Interviewer: What is the target?

Designer: A Ralstonia protein annotated as Tle cognate immunity protein 4 C-terminal domain-containing protein, possibly just one domain of it. The site is mostly loops and strands, mixing acidic and hydrophobic side chains. All structures and outcomes here are computed, not measured.

Interviewer: The target sequence is: MKNHIAFVFYDDGEGDSALVVSFHAKNFSGRGVAYFDAENISLMLDSFSVYPILSEKPPKIEWGTIDLSNPKGGLKEEHLHFSVWPLDTKGHLVASIRAAVPYVNIAGRFQYHASVDISTTYAAMTQFVEDMKSMLRGELSEVVLEEVIG

Our 66-residue minibinder starts as: MRKISKKISKKLRAIVRSMGYVQEISEVYENDDGGVVVVIPDDFNGTNLNLAFEDDELVEAKIEEQ

Structure prediction before any mutation:
């Protein structure tokens, strides 16, 4: 099995939707869910096709428990994280994925969690953004980001 | 003011879930004025997070001792 990160968008037609992300690299695998609608995801996608991607401002998809005491300040708990950052100045990129599931009725602790990094390229990111947009329009059932070693 | 236990609506559950609160909801109740409170336990800390809604909009979040 090749190293990869796979994305599926589900919409139940009744106001619930989710982005499901599964991944495998070497002997490590994981799966996470972000309860975004298509608009949420669309707003984040354009940052993944920017050139150059800067290490201080990497494009990312993050979801989890919002901080209700400071909702503009981001997440209290991060349950899903996907980002792309530059390994060097020669166009080599890394896609990072992390998933976590909290204990039932225990905030701030994760019962299960996993993370991997895979190599990618700017060309793969352009294709990824196009594929993700197609999936959100219902034109593609799955987006797979396979590792590309440049 | 009286608390009346009730089932969470589909719409309200989706709102709560979208905020990342996918843990089990211990109870849902309606206040005399028609507001709805969703209770999310934190058994490790011995507290509940109470999310108060009016017309499906979050109006208050409060942490209370169990």
């Amino acid at each position: 099995m090749k190293n990869h990160i796979a994305f599926v968008f589900y919409d139940d037609g009744e106001g619930d939707s989710a982005l499901v992300v599964s991944f495998h690299a070497k002997n490590f695998s994981g799966r996470g869910v972000a309860y975004f609608d298509a608009e949420n995801i669309s707003l984040m996608l354009d940052s993944f096709s920017v050139y150059p991607i800067l290490s201080e401002k990497p494009p990312k998809i993050e979801w989890g428990t919002i901080d209700l005491s400071n909702p503009k300040g981001g997440l209290k708990e991060e349950h899903l994280h996907f980002s792309v950052w530059p390994l060097d100045t020669k166009g080599h990129l890394v896609a990072s994925i992390r998933a976590a599931v909290p204990y039932v009725n225990i905030a701030g602790r994760f019962q299960y969690h996993a993370s991997v990094d895979i190599s990618t390229t700017y060309a793969a990111m352009t294709q990824f953004v196009e594929d993700m947009k197609s999936m959100l329009r219902g034109e593609l059932s799955e987006v797979v980001l396979e590792e590309v070693i440049g | 003011m009286r608390k009346i236990s009730k089932k969470i609506s589909k719409k309200l559950r989706a709102i709560v879930r979208s905020m990342g609160y996918v843990q089990e909801i211990s109870e849902v109740y309606e206040n005399d004025d028609g507001g709805v409170v969703v209770v999310i336990p934190d058994d490790f800390n011995g507290t509940n997070l109470n999310l108060a809604f009016e017309d499906d909009e979050l109006v208050e979040a409060k942490i209370e001792e169990q």

It has no reliable pose, so no contacts can be assigned. If we make R17->K in its helix, do we lose affinity?

Designer: No, we gain predicted affinity, and the mutation stays. K17 forms a salt bridge with target D16 and lies against target Y35. Arginine is also positive, so lysine's slimmer tip may simply fit better.

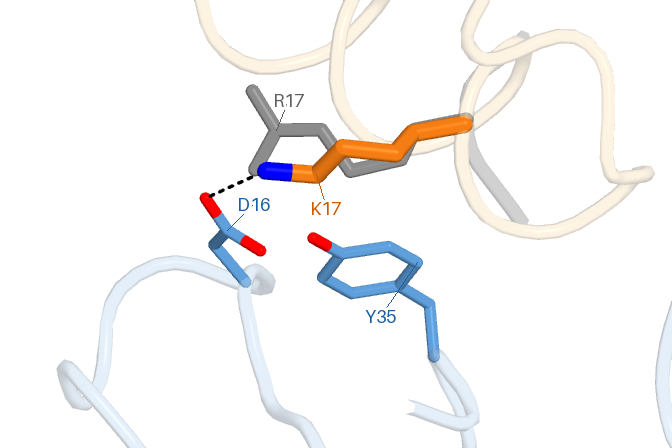
R17->K beside target D16 and Y35, with old side chains gray, new ones orange and target residues blue. Only one of the repeated predictions is pictured each time, with dashes for its possible hydrogen bonds; the text follows the consensus of the predictions, so the two can differ.

Interviewer: Binder S18 makes a backbone hydrogen bond to target W63, and strand residue L51 grazes target L68. Does S18->N + L51->I improve complementarity?

Designer: No, predicted binding worsens sharply, so we discard both. No dependable pose remains, and the contacts don't explain why.

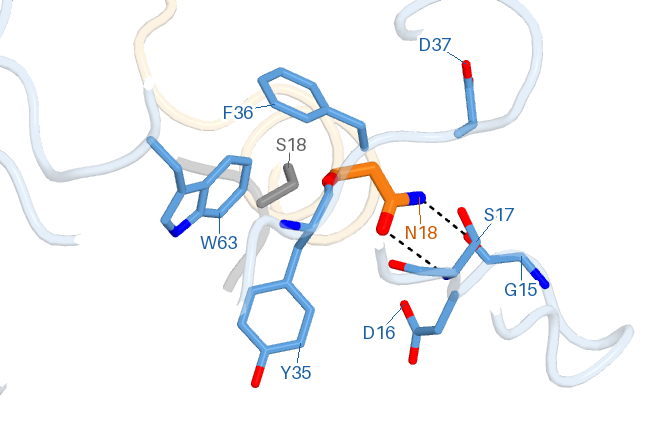
S18->N with target Y35, F36 and W63.

Interviewer: Binder Y21 rests on target T65 and L68 and hydrogen-bonds to the I66 backbone. Our V22 touches target Y35, and our P41 target N105. True or false: Y21->H + V22->L + P41->T would boost affinity.

Designer: False; predicted affinity plunges and the pose becomes uncertain. Histidine may cover less surface than tyrosine, but any of the three could be responsible.

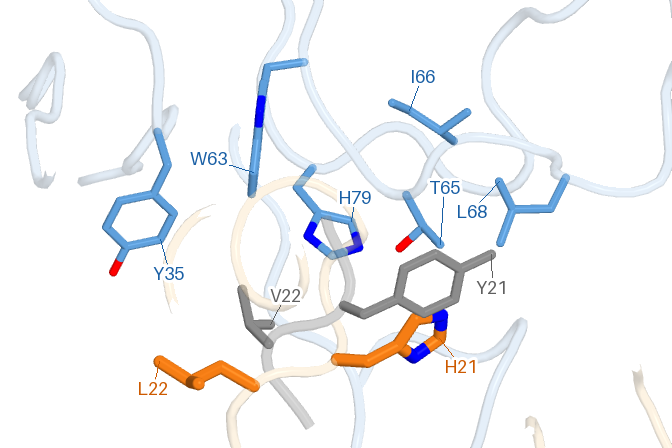
Y21->H + V22->L overlaid on the earlier pose, near target Y35, T65, I66 and L68.

Interviewer: Binder A14 touches target D16, and V22 still touches target Y35. Does A14->F + V22->T bind more tightly or more loosely than the best design so far?

Designer: More tightly, by prediction, and both carry forward. F14 spreads across target S17, Y35, F36 and D37, while T22 touches target Y35 and W63. Binder L49 and L51 now pack on target L68, though our G20 and Y21 lose hydrogen bonds. The ring plausibly fills space alanine left empty, but the two mutations share the credit.

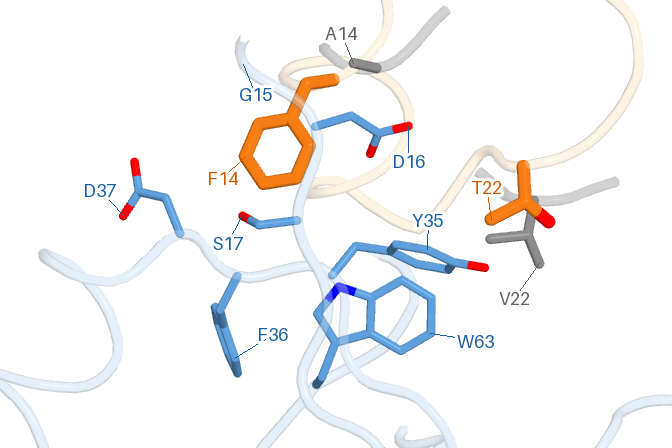
A14->F + V22->T with target S17, Y35, F36, D37 and W63.

Interviewer: Binder K17 pairs with target D16, G20 brushes target W63, G64 and T65, and Y21 covers target T65 and L68. How does K17->G + G20->A + Y21->P look?

Designer: Poor; predicted binding deteriorates badly, with no trustworthy pose. Removing a charge and a ring while stiffening the loop offers several possible causes.

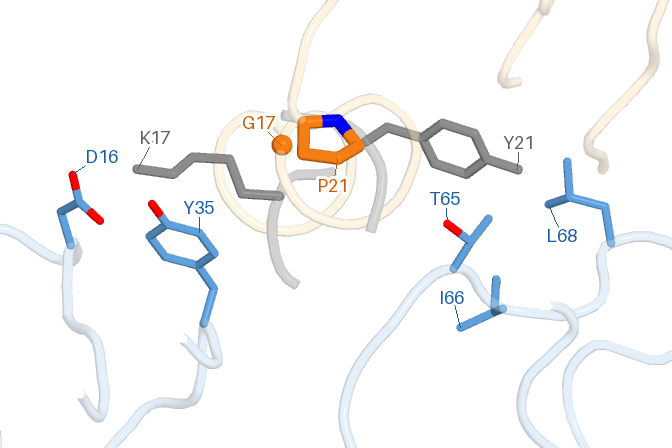
K17->G + Y21->P overlaid on the earlier pose, near target D16, Y35, T65 and L68.

Interviewer: Binder G20 skirts that same target strand, and loop residue F44 touches target N105. If we make G20->A + F44->Y, do we lose affinity?

Designer: Yes, predicted affinity falls steeply and no pose is convincing. G20 follows the helix, where a turn may need glycine's flexibility, though the added hydroxyl at 44 could also matter.

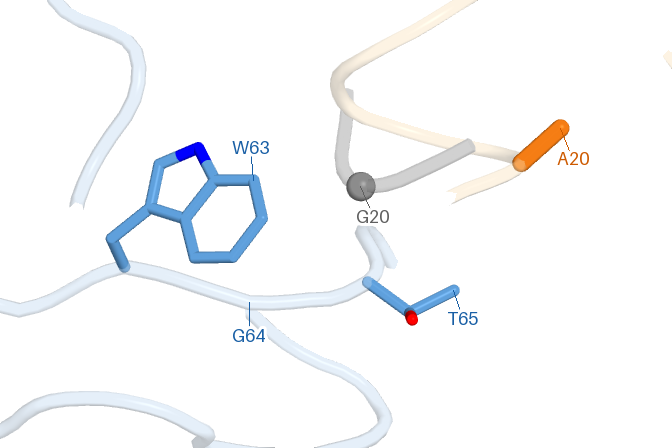
G20->A overlaid on the earlier pose, near target W63, G64 and T65.

Interviewer: Binder S18 bonds through its backbone to target W63, F44 touches target N105, and L58 just reaches target L68. Does S18->A + F44->L + L58->E improve the fit?

Designer: No, modelled binding is far worse, without a reliable pose. A charge beside greasy target L68 could be costly, but this round doesn't isolate it.

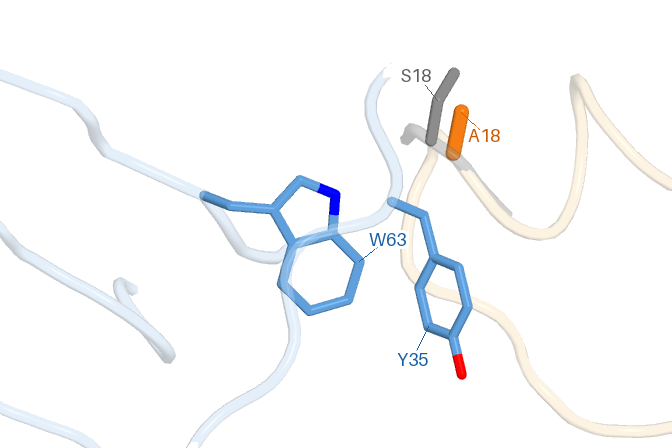
S18->A overlaid on the earlier pose, near target Y35 and W63.

Interviewer: Binder K10 forms a salt bridge with target E14, and F14 covers the patch around target F36. Our S18 and M19 make backbone bonds to target W63 and I66. True or false: K10->N + F14->W + S18->V + M19->L would boost affinity.

Designer: False; predicted affinity drops heavily and the pose is unresolved. Asparagine cannot keep the salt bridge, and tryptophan may be too bulky, but four mutations blur the cause.

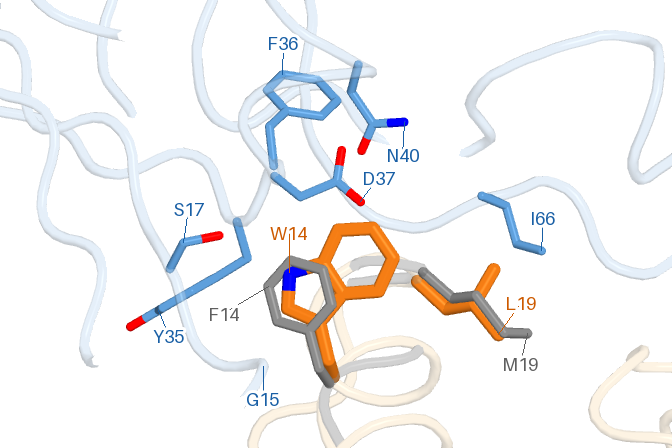
F14->W + M19->L overlaid on the earlier pose, near target Y35, F36, D37 and I66.

Interviewer: Binder M19 also leans its side chain on target I66. Is M19->Y alone tighter or looser?

Designer: Much looser in the prediction, so methionine stays. Y19 still touches target I66, but the backbone hydrogen bond disappears. Our F14 loses target F36 and D37, and our Y21 loses target L68. Despite new contacts elsewhere, the rigid ring seems to displace the helix.

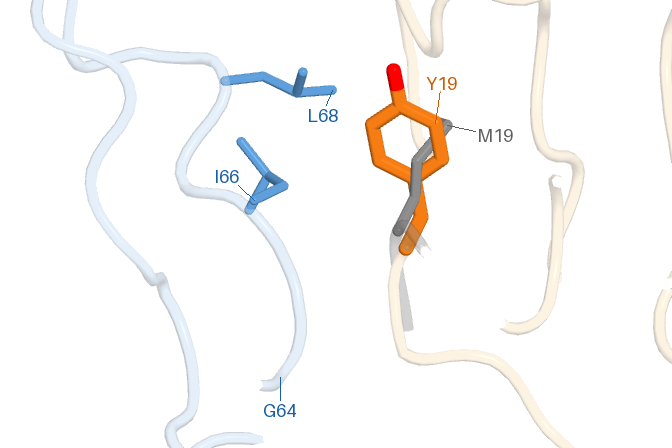
M19->Y with target G64, I66 and L68.

Interviewer: Binder M1 and K62 have no steady target contacts, and S18 has its backbone bond to target W63. How does M1->K + S18->N + K62->E look?

Designer: Promising: predicted binding improves, and all three are kept. N18 retains that bond and adds hydrogen bonds to target N40 and the target Y35 backbone. K1 and E62 stay off the interface, so the amide is the likeliest contributor. Yet S18->N fared badly with L51->I on an earlier design, so context appears to matter.

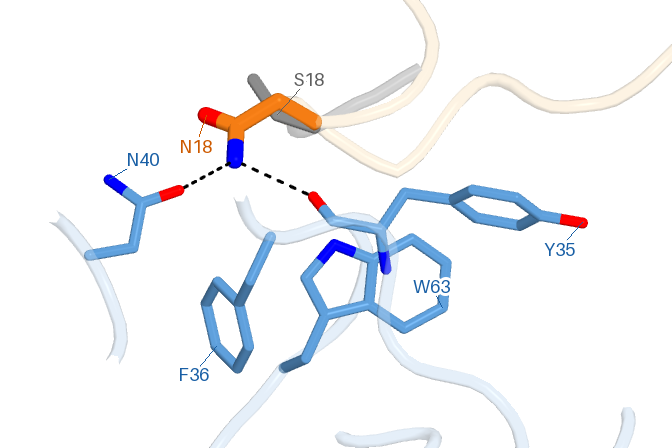
S18->N with target Y35, F36, N40 and W63.

Interviewer: Binder F14 lies across target S17, Y35, F36 and D37, and L49 touches target L68. If we make F14->I + L49->V, do we lose affinity?

Designer: Yes, a great deal of predicted affinity, along with any clear pose. Both replacements are smaller and branch near the backbone, so either might leave a gap.

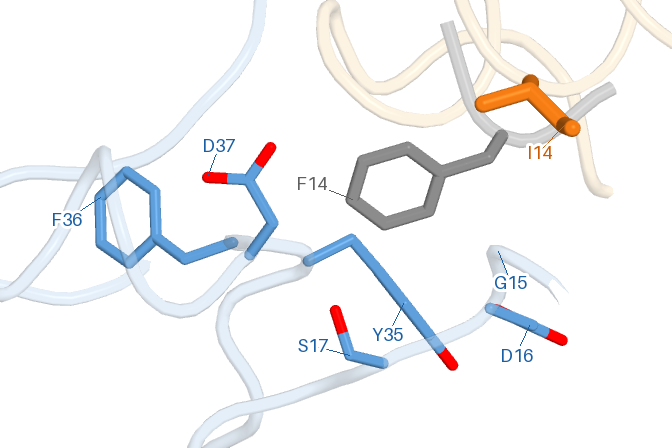
F14->I overlaid on the earlier pose, near target S17, Y35, F36 and D37.

Interviewer: Binder S9 and L12 in the helix and E65 in the last strand have no steady target contacts. Does S9->D + L12->A + E65->R improve complementarity?

Designer: No, computed binding worsens greatly and no pose holds up. Contacts don't explain it. Aspartate might weaken the helix or be repelled by the acidic site.

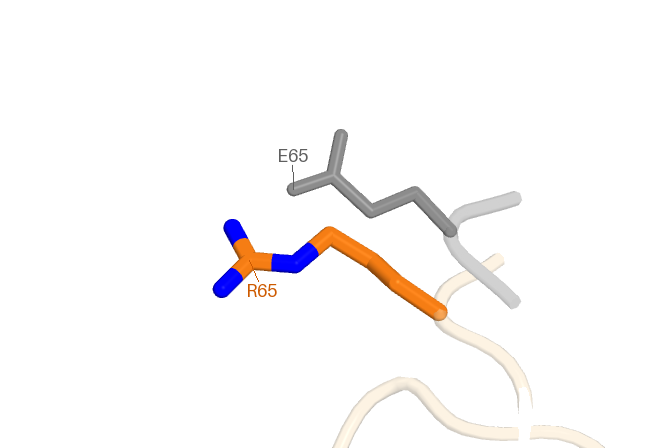
E65->R overlaid on the earlier pose, with no target residue close enough to draw.

Interviewer: Binder K10 pairs with target E14, F14 covers its patch, N18 bonds to target Y35, N40 and W63, and G20 skims target T65. True or false: K10->H + F14->I + N18->F + G20->S would boost affinity.

Designer: False; predicted affinity goes far down, leaving no credible pose. A dependable charge, a ring, an amide and a glycine all go at once, so blame can't be assigned.

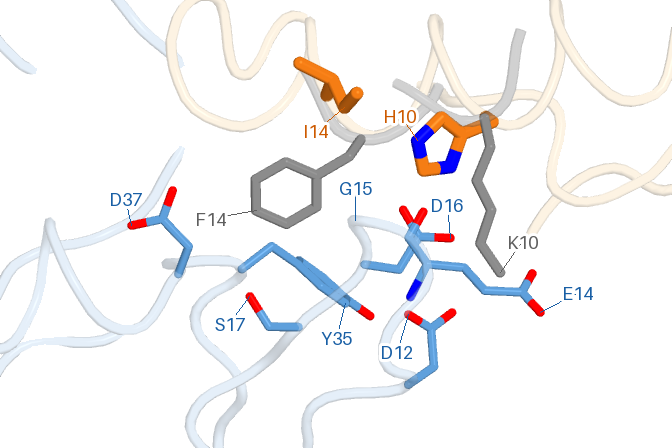
K10->H + F14->I with target D12, E14, Y35 and D37.

Interviewer: Binder F14 and K17 both touch target Y35, K17 pairs with target D16, and N18 bonds to target N40. Is F14->R + K17->R + N18->S tighter or looser?

Designer: Far looser, the prediction says, with no settled pose. This reverses two mutations we kept and removes the ring. Extra positive charge apparently cannot substitute for fit.

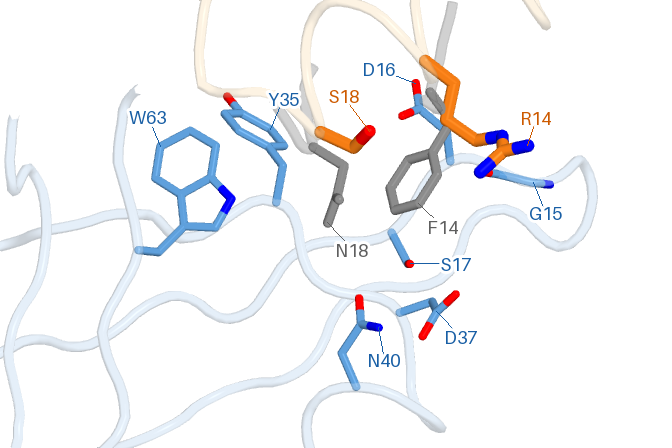
F14->R + N18->S with target Y35, D37, N40 and W63.

Interviewer: Binder N18 still bonds to target Y35, N40 and W63. How does N18->L look by itself?

Designer: Poor; predicted binding deteriorates sharply, so asparagine stays. L18 packs on target F36 and keeps the backbone bond to target W63, but the other two hydrogen bonds vanish. Gains elsewhere don't compensate. Leucine is about asparagine's size, which suggests that polarity matters here.

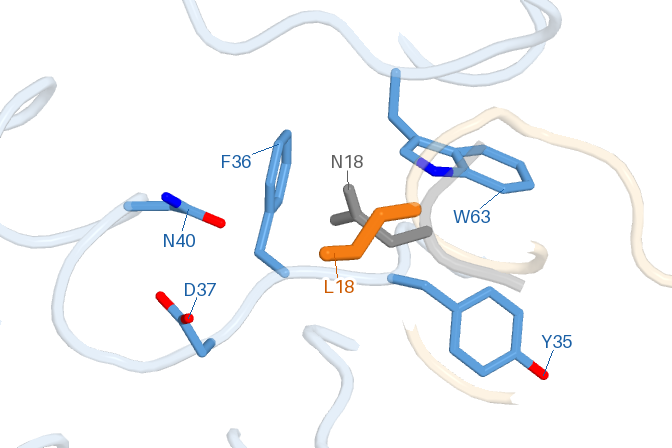
N18->L with target Y35, F36, N40 and W63.

Interviewer: In the binder's strands, N31 and G35 have no steady target contacts, while L51 touches target L68. If we make N31->D + G35->Y + L51->I, do we lose affinity?

Designer: No, predicted affinity rises, and we keep all three. I51 still touches target L68, and the other two stay clear. Binder L58 now packs on target L68 and P71, and our Y21 regains its bond to the target I66 backbone. Tyrosine and isoleucine suit strands, so a firmer sheet may help. Both mutations from round two are now in place.

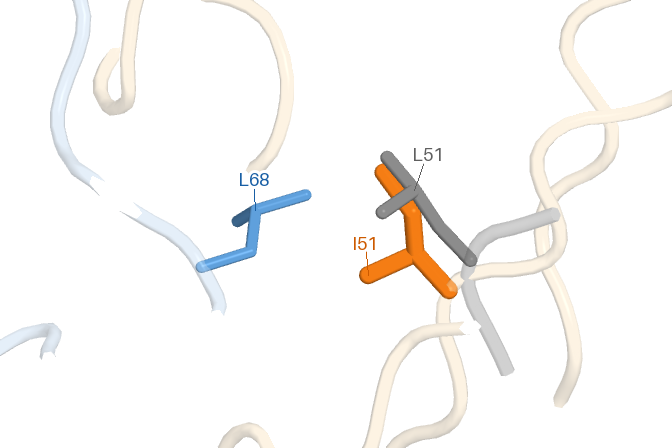
L51->I beside target L68.

Interviewer: Binder I4, L12, I15 and E65 have no steady target contacts. Does I4->V + L12->A + I15->L + E65->R improve complementarity?

Designer: Yes, predicted binding improves, and these stay. None touches the target steadily, but binder K10 adds a salt bridge to target D12, perhaps because the helix settles differently. L12->A and E65->R fared badly alongside S9->D, which casts suspicion on that aspartate, although the background has changed too.

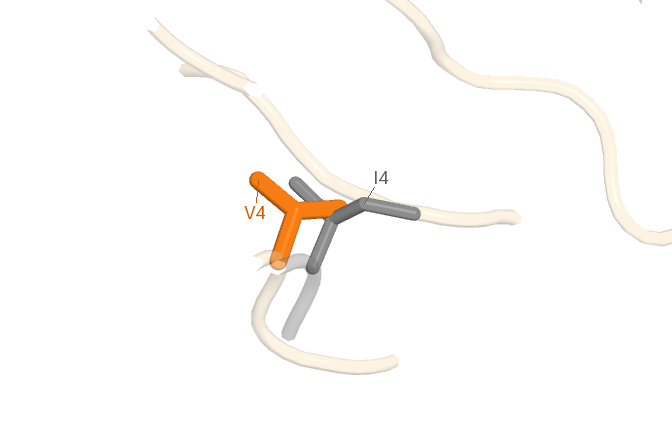
I4->V, with no target residue close enough to draw.

Interviewer: Which design is best overall?

Designer: That last one, which has a confident interface and is predicted to bind far better than the start: KRKVSKKISKKARFLVKNMGYTQEISEVYEDDDGYVVVVIPDDFNGTNLNIAFEDDELVEAEIERQ

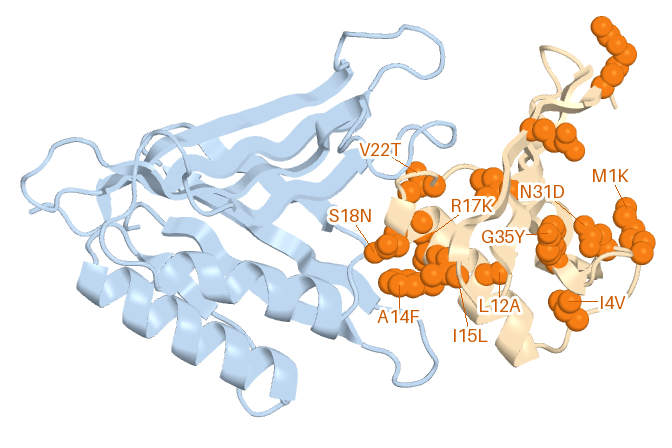
The final complex, target pale blue and binder pale orange, with side chains that differ from the start as orange spheres.

Interviewer: What does this target want from a binder?

Designer: The predictions favor a helix with lysines at 10 and 17, facing target D12, E14 and D16. They favor phenylalanine at 14, over target Y35 and F36, and asparagine at 18, bonding to target N40 and the Y35 backbone. Next come a flexible M19, then G20, Y21 and T22, following the target from W63 to L68 with packing and backbone hydrogen bonds. Hydrophobic binder residues L49, I51, L58 and A61 surround target L68.

The clearest things to avoid are tyrosine at 19, leucine at 18 and arginine at 17, each compared singly. Replacing K10, F14, G20 or Y21 also goes with large predicted losses, but only in combinations, so those warnings are less certain.